Student: Which surface does this minibinder cover? The target is aspartate 1-decarboxylase from unclassified Gammaproteobacteria, or possibly one domain of it.

Target sequence: MFITVLKSKLHRVKVTSTNPDYDGSCGIDLNWMEELGIKEFEQVHIYNITNGNRFITYAFSEEKGKKEISLNGAAAHKAKAGDLVIICSYMICDKDDKFVQPKIIKINN

Starting binder: GIAPLEDVLSPAKPRALLDHLQRQLADVDDESMPQLVVVRDRGRRRDLPLAILVQGGRVVGVAVYPPGADSAAAFEEADRELRRRAS

Computed backbone of the complex, before any changes:
């Protein structure tokens, strides 16, 4: 039996831009992606703390060190710049496997 | 190369994995691109990247490839193959 377990989490990060006319995606500062082991095109689940919306998209990298978080395409309608979000990726494993400890960054916002 | 799930998982697992993926199905923002999901297969002692194509809220294609491939190039190959199979 397969289960889905937390792989990576970026907690309480601020959305810096929304771009409804771009292809759907979530842009994430590459420093955070490297620390969390999130790759481009990896599925990410996004939970908007500010408004309660939840949605799923895929990650792509933003310029290292700018601390940008962008939401593009249909995802842009689920948040505003300034909203606080949780960005998670998950791993599918057999229920009898030992879990790998998730990588977590908590932002103080 | 892209490999079928049956070639890379233990024989009893491909259907269970597909059922799990379908239950996990969520409102993907952009169905024009596959999603990359990591599956840990302890029977083969490795993590397997899956490209998952979703159309109309359903998983219509899944491909997996060996670890260590350039993920961007492998993802583009998986996208082409999955769309060819779905057409």
């Amino acid at each position: 039996m397969f289960i889905t377990v937390l792989k990576s989490k970026l907690h309480r990060v601020k959305v810096t831009s929304t771009n409804p006319d771009y292809d759907g995606s979530c842009g994430i500062d590459l420093n955070w992606m490297e620390e969390l082991g999130i790759k481009e095109f990896e599925q990410v689940h996004i939970y908007n703390i500010t408004n309660g919306n939840r949605f799923i998209t895929y990650a792509f990298s933003e310029e290292k060190g700018k601390k940008e978080i962008s939401l593009n395409g249909a995802a842009a309608h689920k948040a505003k710049a300034g909203d606080l979000v949780i960005i998670c990726s998950y791993m599918i494993c057999d229920k009898d496997d030992k879990f790998v400890q998730p990588k977590i960054i908590k932002i103080n916002n | 190369g892209i490999a079928p799930l049956e070639d890379v998982l233990s024989p009893a697992k491909p259907r269970a994995l597909l059922d799990h993926l379908q239950r996990q199905l969520a409102d993907v923002d952009d169905e024009s691109m596959p999603q990359l999901v990591v599956v840990r297969d302890r029977g083969r002692r490795r993590d397997l990247p899956l490209a998952i194509l979703v159309q109309g809220g359903r998983v219509v294609g899944v491909a997996v490839y060996p670890p260590g491939a350039d993920s961007a190039a492998a993802f583009e190959e998986a996208d082409r193959e999955l769309r060819r199979r779905a057409s």

Tutor: It covers a surface made mostly of strands, including the target's F2 to T4, F41 to Q43, I56 to Y58 and M91 to D94. The binder's first helix lies over F2 and I92, its first strand forms backbone hydrogen bonds with F41, Q43 and I92, and its second helix reaches F41. All the structures and outcomes we discuss are computed, and none is measured.

Student: With the starting design as the running best, what does L17N do to the binder?

Tutor: The modelled interaction gets weaker. The binder's L17, in the first helix, rests against the target's F2 and I92, and with asparagine there the mutant has no reliable placement on the target. A polar amide is probably a poor substitute for leucine against these hydrophobic side chains.

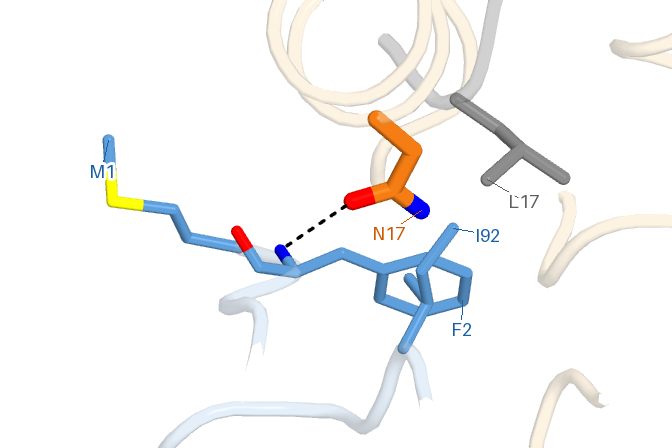
L17N is shown near the target's M1, F2 and I92, with the old side chain in gray, the new one in orange and target residues in blue. Each close-up shows one of several predicted models, with close polar atoms joined by dashes; the description keeps to bonds found in a majority of the models.

Student: What about V37A, in the binder's first strand?

Tutor: That change is computed to be unfavorable. V37 touches the target's Q43 and I92, whereas the alanine mutant has no clear binding mode. Trimming the valine removes nonpolar surface and a residue that favors strand conformations, and either loss could matter.

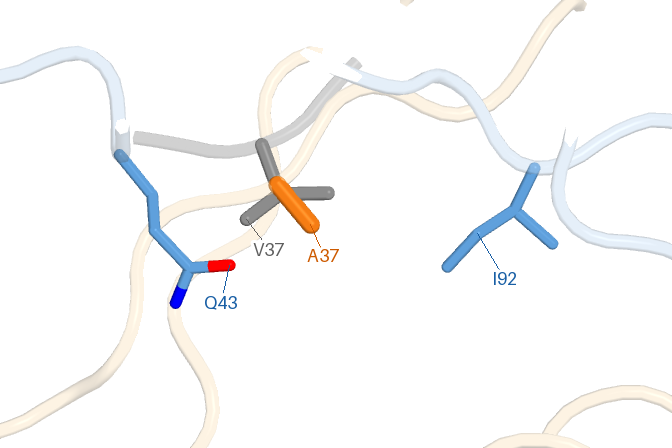
V37A is shown with the target's Q43 and I92.

Student: And Q35L, on the same strand?

Tutor: It is predicted to weaken binding. The binder's Q35 lies against the target's Q43, and with leucine the arrangement of the complex becomes uncertain. Leucine is similar in size but cannot form side-chain hydrogen bonds, so this spot may prefer a polar residue.

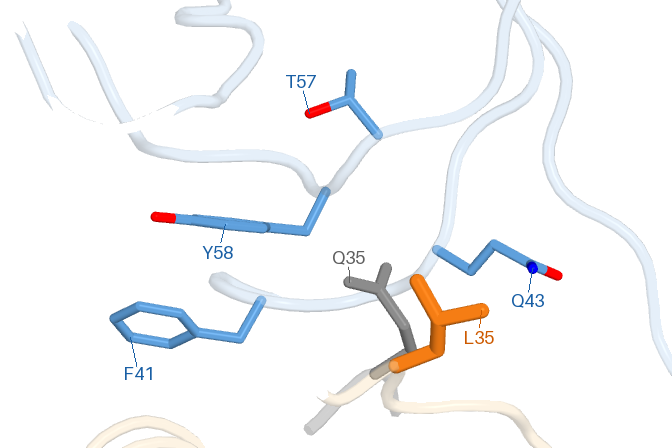
Q35L is shown among the target's F41, Q43, T57 and Y58.

Student: How does V28R fare?

Tutor: It makes the modelled interaction weaker. V28, in the loop after the binder's first helix, only grazes the target's I56, yet the arginine mutant cannot be placed with confidence. A long, charged side chain may sit badly beside isoleucine, though so faint a contact explains little.

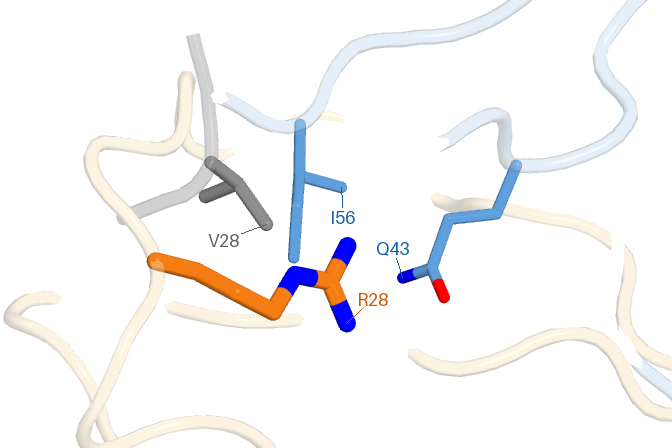
V28R, overlaid on the earlier design's pose, is shown with the target's Q43 and I56.

Student: Back in the first helix, what comes of A16S?

Tutor: Predicted binding stays about the same. Serine touches the target's F2 just as alanine does, although the binder's Q24 loses its hydrogen bond to the target's T4. Either small side chain seems acceptable here. The starting design remains the running best.

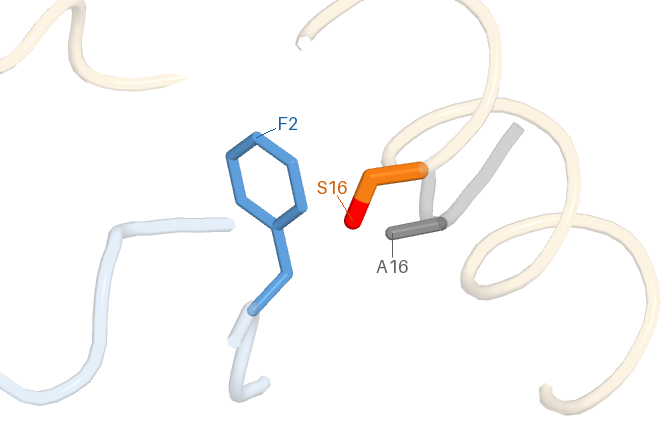
A16S is shown beside the target's F2.

Student: What happens with R40M?

Tutor: The computed effect is unfavorable. R40, at the end of the binder's first strand, lies along the target's M91, C93 and V100 and forms a backbone hydrogen bond with I92. Methionine keeps a long, flexible chain, but the mutant finds no convincing fit. The positive charge may be useful near the target's acidic D94 and D97, although R40 makes no salt bridge in this design.

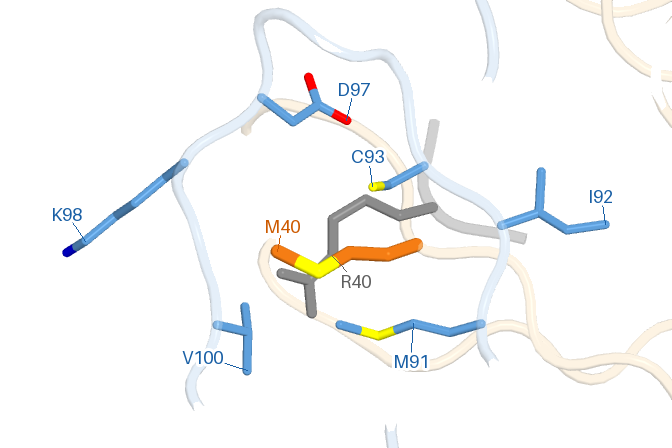
R40M is shown with the target's M91, I92, C93, D97, K98 and V100.

Student: And if the binder carries P34A?

Tutor: The modelled interaction gets stronger. Neither proline nor alanine at this first-strand position touches the target consistently, and the binder's R40 loses contact with the target's V100, so the contacts do not explain the gain. One possibility is that removing the proline ring frees the backbone and restores an amide hydrogen, which suits a strand. P34A joins the running best.

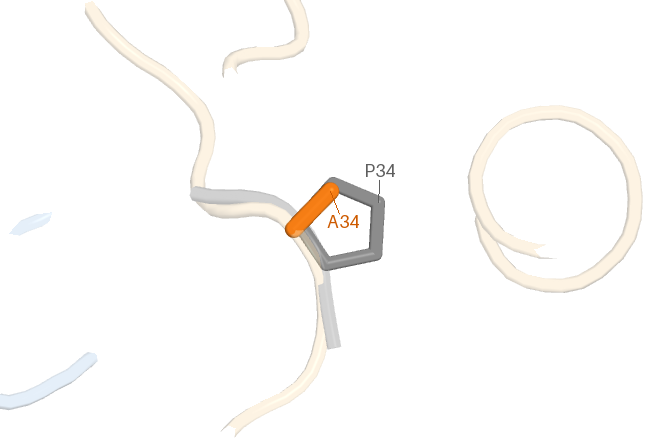
P34A is shown with no target residue near enough to be drawn.

Student: On that background, what does M33F do?

Tutor: It is predicted to weaken binding sharply. The binder's M33, also in the first strand, leans on the target's F41, and the phenylalanine mutant has no dependable position on the target. A flexible methionine can perhaps adapt to a space that a rigid ring cannot fit in this arrangement.

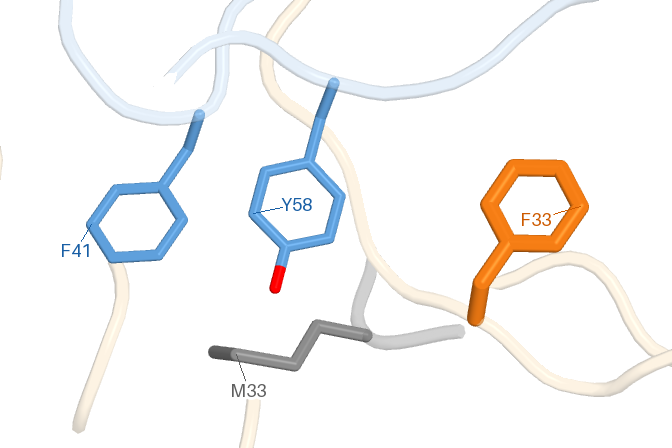
M33F, overlaid on the earlier design's pose, is shown with the target's F41 and Y58.

Student: What about reversing a charge with D29R?

Tutor: The modelled interaction is essentially unchanged. In the running best, the binder's loop residue D29 just brushes the target's A74, and arginine makes no lasting contact. The binder's Q24 also stops resting against the target's T4. With so little contact at position 29, its charge seems to matter little, and the change is not kept.

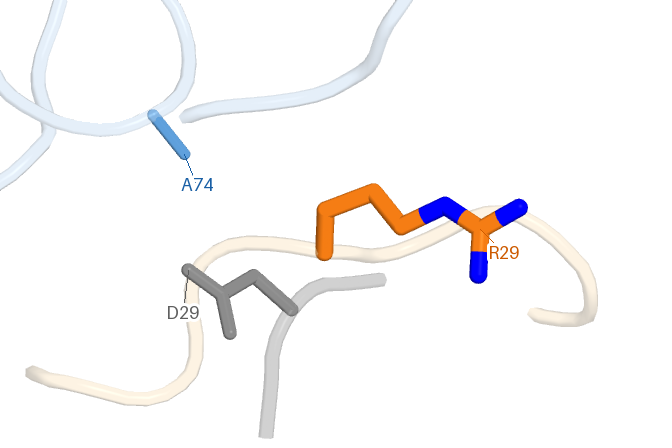
D29R is shown near the target's A74.

Student: How does V38R turn out?

Tutor: It is predicted to strengthen binding greatly. V38, in the binder's first strand, touches the target's K7 and M91 and forms a backbone hydrogen bond with I92. Arginine gives up K7, keeps the other contacts and adds a backbone hydrogen bond with D94. Its long chain can lie along M91, and its charge may suit the acidic surroundings.

The binder also settles differently. Its A34 now rests on the target's F41 and bonds to that residue's backbone, using a position that was proline at the start. Its M33 moves from F41 to Q43, and its Q24 leaves T4. The gain may therefore come from the whole rearrangement. The running best now carries P34A and V38R.

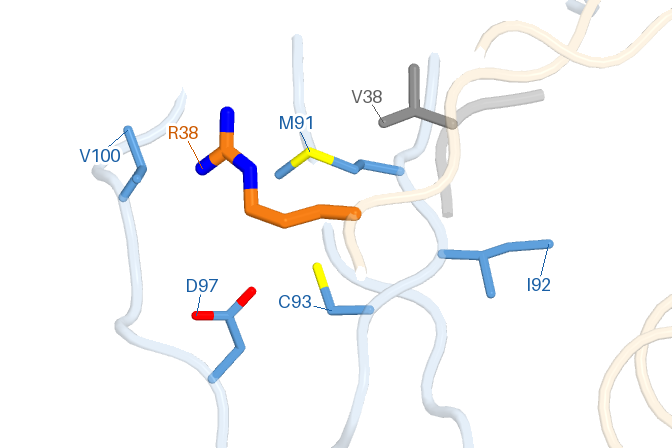
V38R is shown with the target's M91, I92, C93, D97 and V100, with the old binder overlaid on the new pose.

Student: What does alanine do at that position, in R38A?

Tutor: The modelled interaction becomes much weaker. R38 offers contact with the target's M91 and backbone bonds to I92 and D94, while the alanine mutant has no well-defined binding mode. Alanine could make the same backbone bonds in principle, so the arginine side chain probably helps hold the strand where they can form.

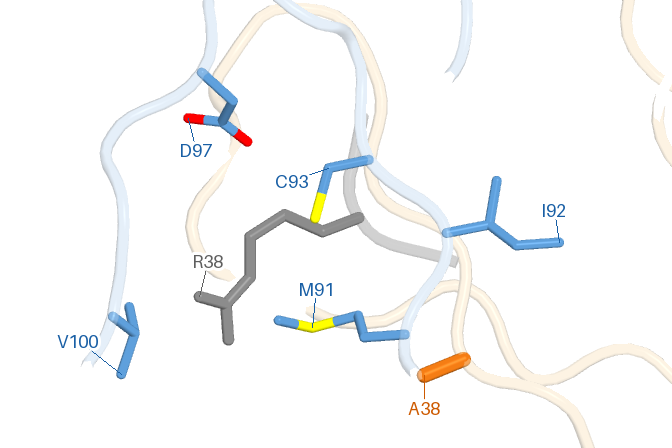
R38A, overlaid on the earlier design's pose, is shown with the target's M91, I92, C93, D97 and V100.

Student: What does M33F do on the current running best?

Tutor: This time predicted binding hardly changes. The binder's M33 now touches the target's Q43 and I56, and phenylalanine keeps only Q43. Elsewhere, contacts lapse between binder V28 and target I56, and between binder E31 and target Y58, as does the hydrogen bond from binder Q35 to target Q43. The ring is presumably tolerated because position 33 has new neighbors, so a verdict on a change can depend on the pose. Methionine stays.

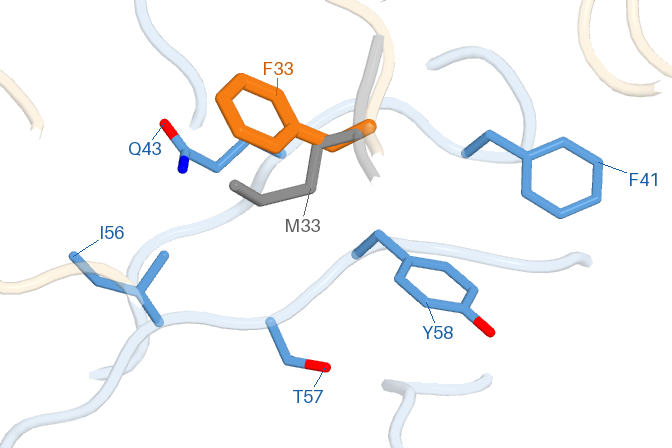
M33F is shown among the target's F41, Q43, I56, T57 and Y58.

Student: And R38I?

Tutor: It is computed to be highly unfavorable. Isoleucine keeps the contact with the target's M91 and the backbone bond to I92, but loses the bond to D94. The binder moves again: its M33 leaves the target's Q43 for F41 and Y58, its S32 hydrogen bonds to Y58, and its A34 loses its hold on F41. This partly resembles the arrangement with valine. Since valine, alanine and isoleucine all trail arginine, length, positive charge or both seem to matter here.

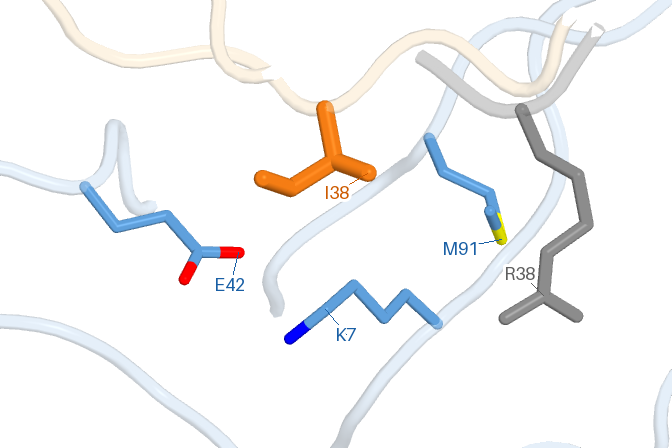
R38I is shown with the target's K7, E42 and M91, with the old binder overlaid on the new pose.

Student: What is the result of A34V?

Tutor: Binding is predicted to weaken. Like alanine, valine rests on the target's F41 and forms backbone hydrogen bonds with F41 and Q43. The binder's L36 gains contact with the target's K7, while its E76 loses contact with F41. The branched side chain may crowd the space around F41, though the contacts give only a hint of that.

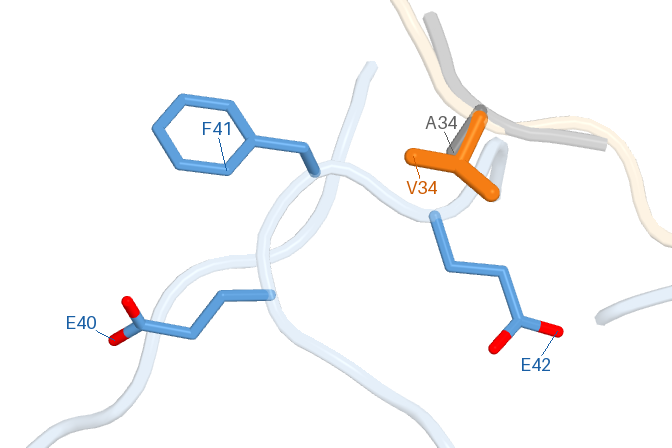
A34V is shown with the target's E40, F41 and E42.

Student: In the binder's second helix, what about F75D?

Tutor: The modelled interaction gets far weaker. F75 lies against the target's F41, and with aspartate the complex has no trustworthy arrangement. The likely cause is that a contact between aromatic rings gives way to a short, charged group that covers F41 poorly and prefers water.

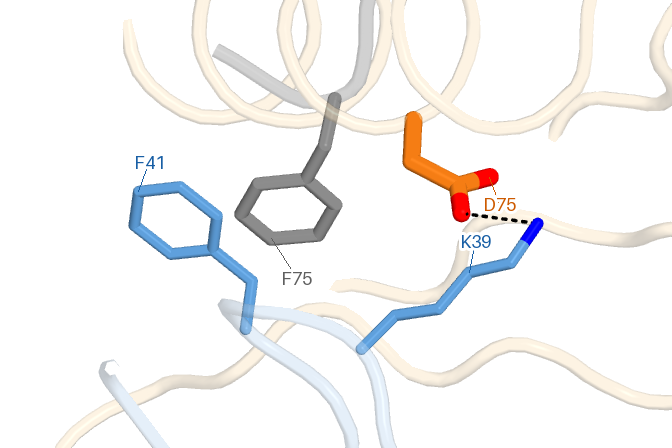
F75D is shown with the target's K39 and F41.

Student: How does A34D fare?

Tutor: That change is computed to be very unfavorable. The binder's A34 sits against the target's F41 and pairs with the backbone of F41 and Q43, but the aspartate mutant cannot be reliably placed. A negative charge probably fits badly beside that ring and near the target's E40 and E42. Together with the valine result, this suggests the position wants something small and uncharged.

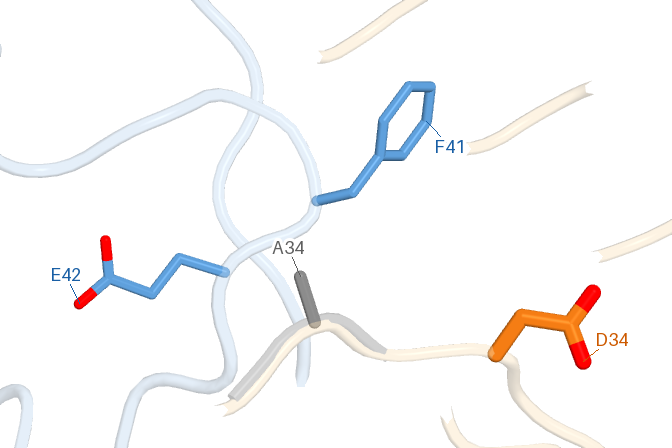
A34D, overlaid on the earlier design's pose, is shown with the target's F41 and E42.

Student: What follows from V39M?

Tutor: A large weakening of binding is predicted. V39, in the binder's first strand, touches the target's F2, whereas methionine touches I92 instead. The binder's A34 also loses its side-on contact with the target's F41, and its R40 loses a salt bridge with the target's D97. The longer side chain may disturb how the whole strand sits, even though it is still hydrophobic.

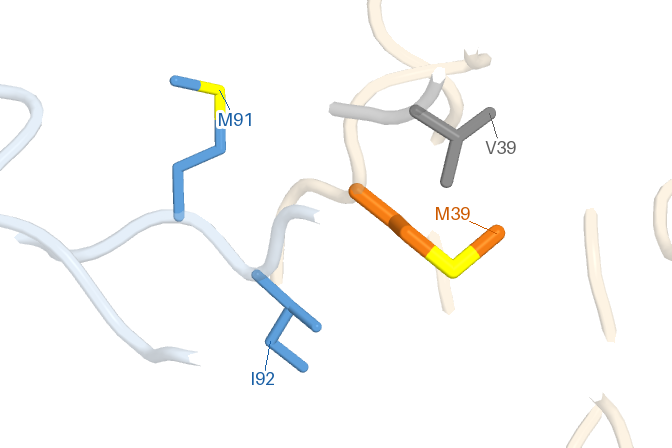
V39M is shown with the target's M91 and I92, with the old binder overlaid on the new pose.

Student: And R40K?

Tutor: The computed effect is roughly neutral. Lysine keeps the backbone hydrogen bond that R40 makes to the target's D94 but loses the salt bridge with D97, while the binder's A16 gains contact with the target's M1. That salt bridge therefore looks dispensable. Lysine does preserve the charge that methionine removed, but that mutant came from a differently seated design, so the comparison is loose. Arginine stays.

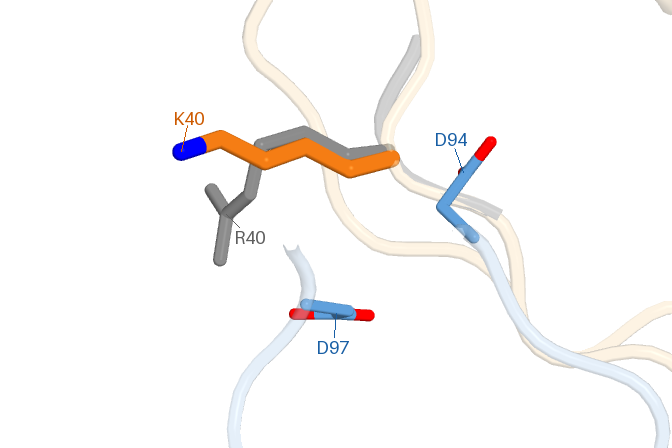
R40K is shown with the target's D94 and D97.

Student: What does E31T do?

Tutor: It makes the modelled interaction stronger. E31, at the start of the binder's first strand, lies against the target's Y58, and threonine only skims it, so added contact is not the explanation. Threonine favors strands and removes a negative charge, and either could help. E31T is carried into the running best.

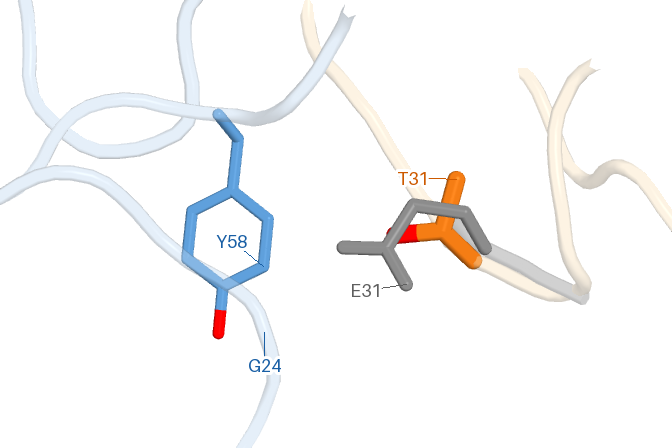
E31T is shown with the target's G24 and Y58.

Student: Which design is best overall?

Tutor: The one combining E31T, P34A and V38R. It is predicted to bind much more strongly than the starting design, and its interface is modelled with confidence.

Final binder: GIAPLEDVLSPAKPRALLDHLQRQLADVDDTSMAQLVRVRDRGRRRDLPLAILVQGGRVVGVAVYPPGADSAAAFEEADRELRRRAS

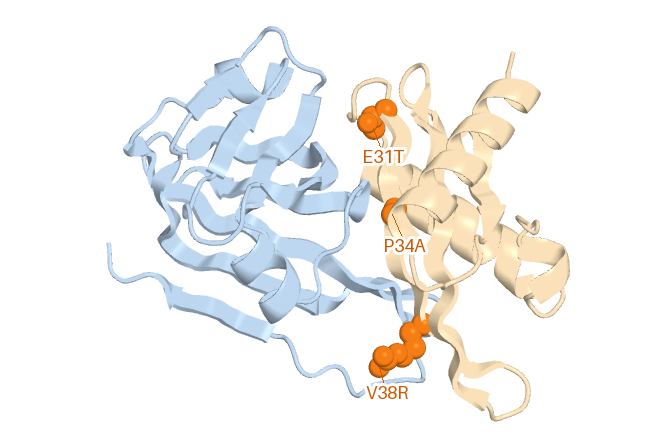
The final complex is shown with the target in pale blue, the binder in pale orange and the side chains that differ from the start as orange spheres.

Student: So what does this target want from a binder?

Tutor: The predictions favor a binder strand that pairs with the target's backbone at F41 and Q43, through position 34, and at I92 and D94, through positions 36 and 38. Along it, they prefer alanine at 34, arginine at 38 beside the target's M91 and D97, polar glutamine at 35, valines at 37 and 39, and threonine over glutamate at 31.

They also favor hydrophobic cover around the strand, with the binder's L17 on the target's F2, V28 on I56 and F75 on F41. The binder's H20, L21 and K13 add contacts with the target's F2, I92 and D94 respectively, though no mutant tests them. There is more freedom at binder positions 16 and 29 and, in the rearranged pose, for phenylalanine at 33 or lysine at 40.

The predictions argue against polar or charged replacements in that hydrophobic cover, against proline, branching or negative charge at 34, against shrinking 37 or lengthening 39, and against shorter, nonpolar side chains at 38.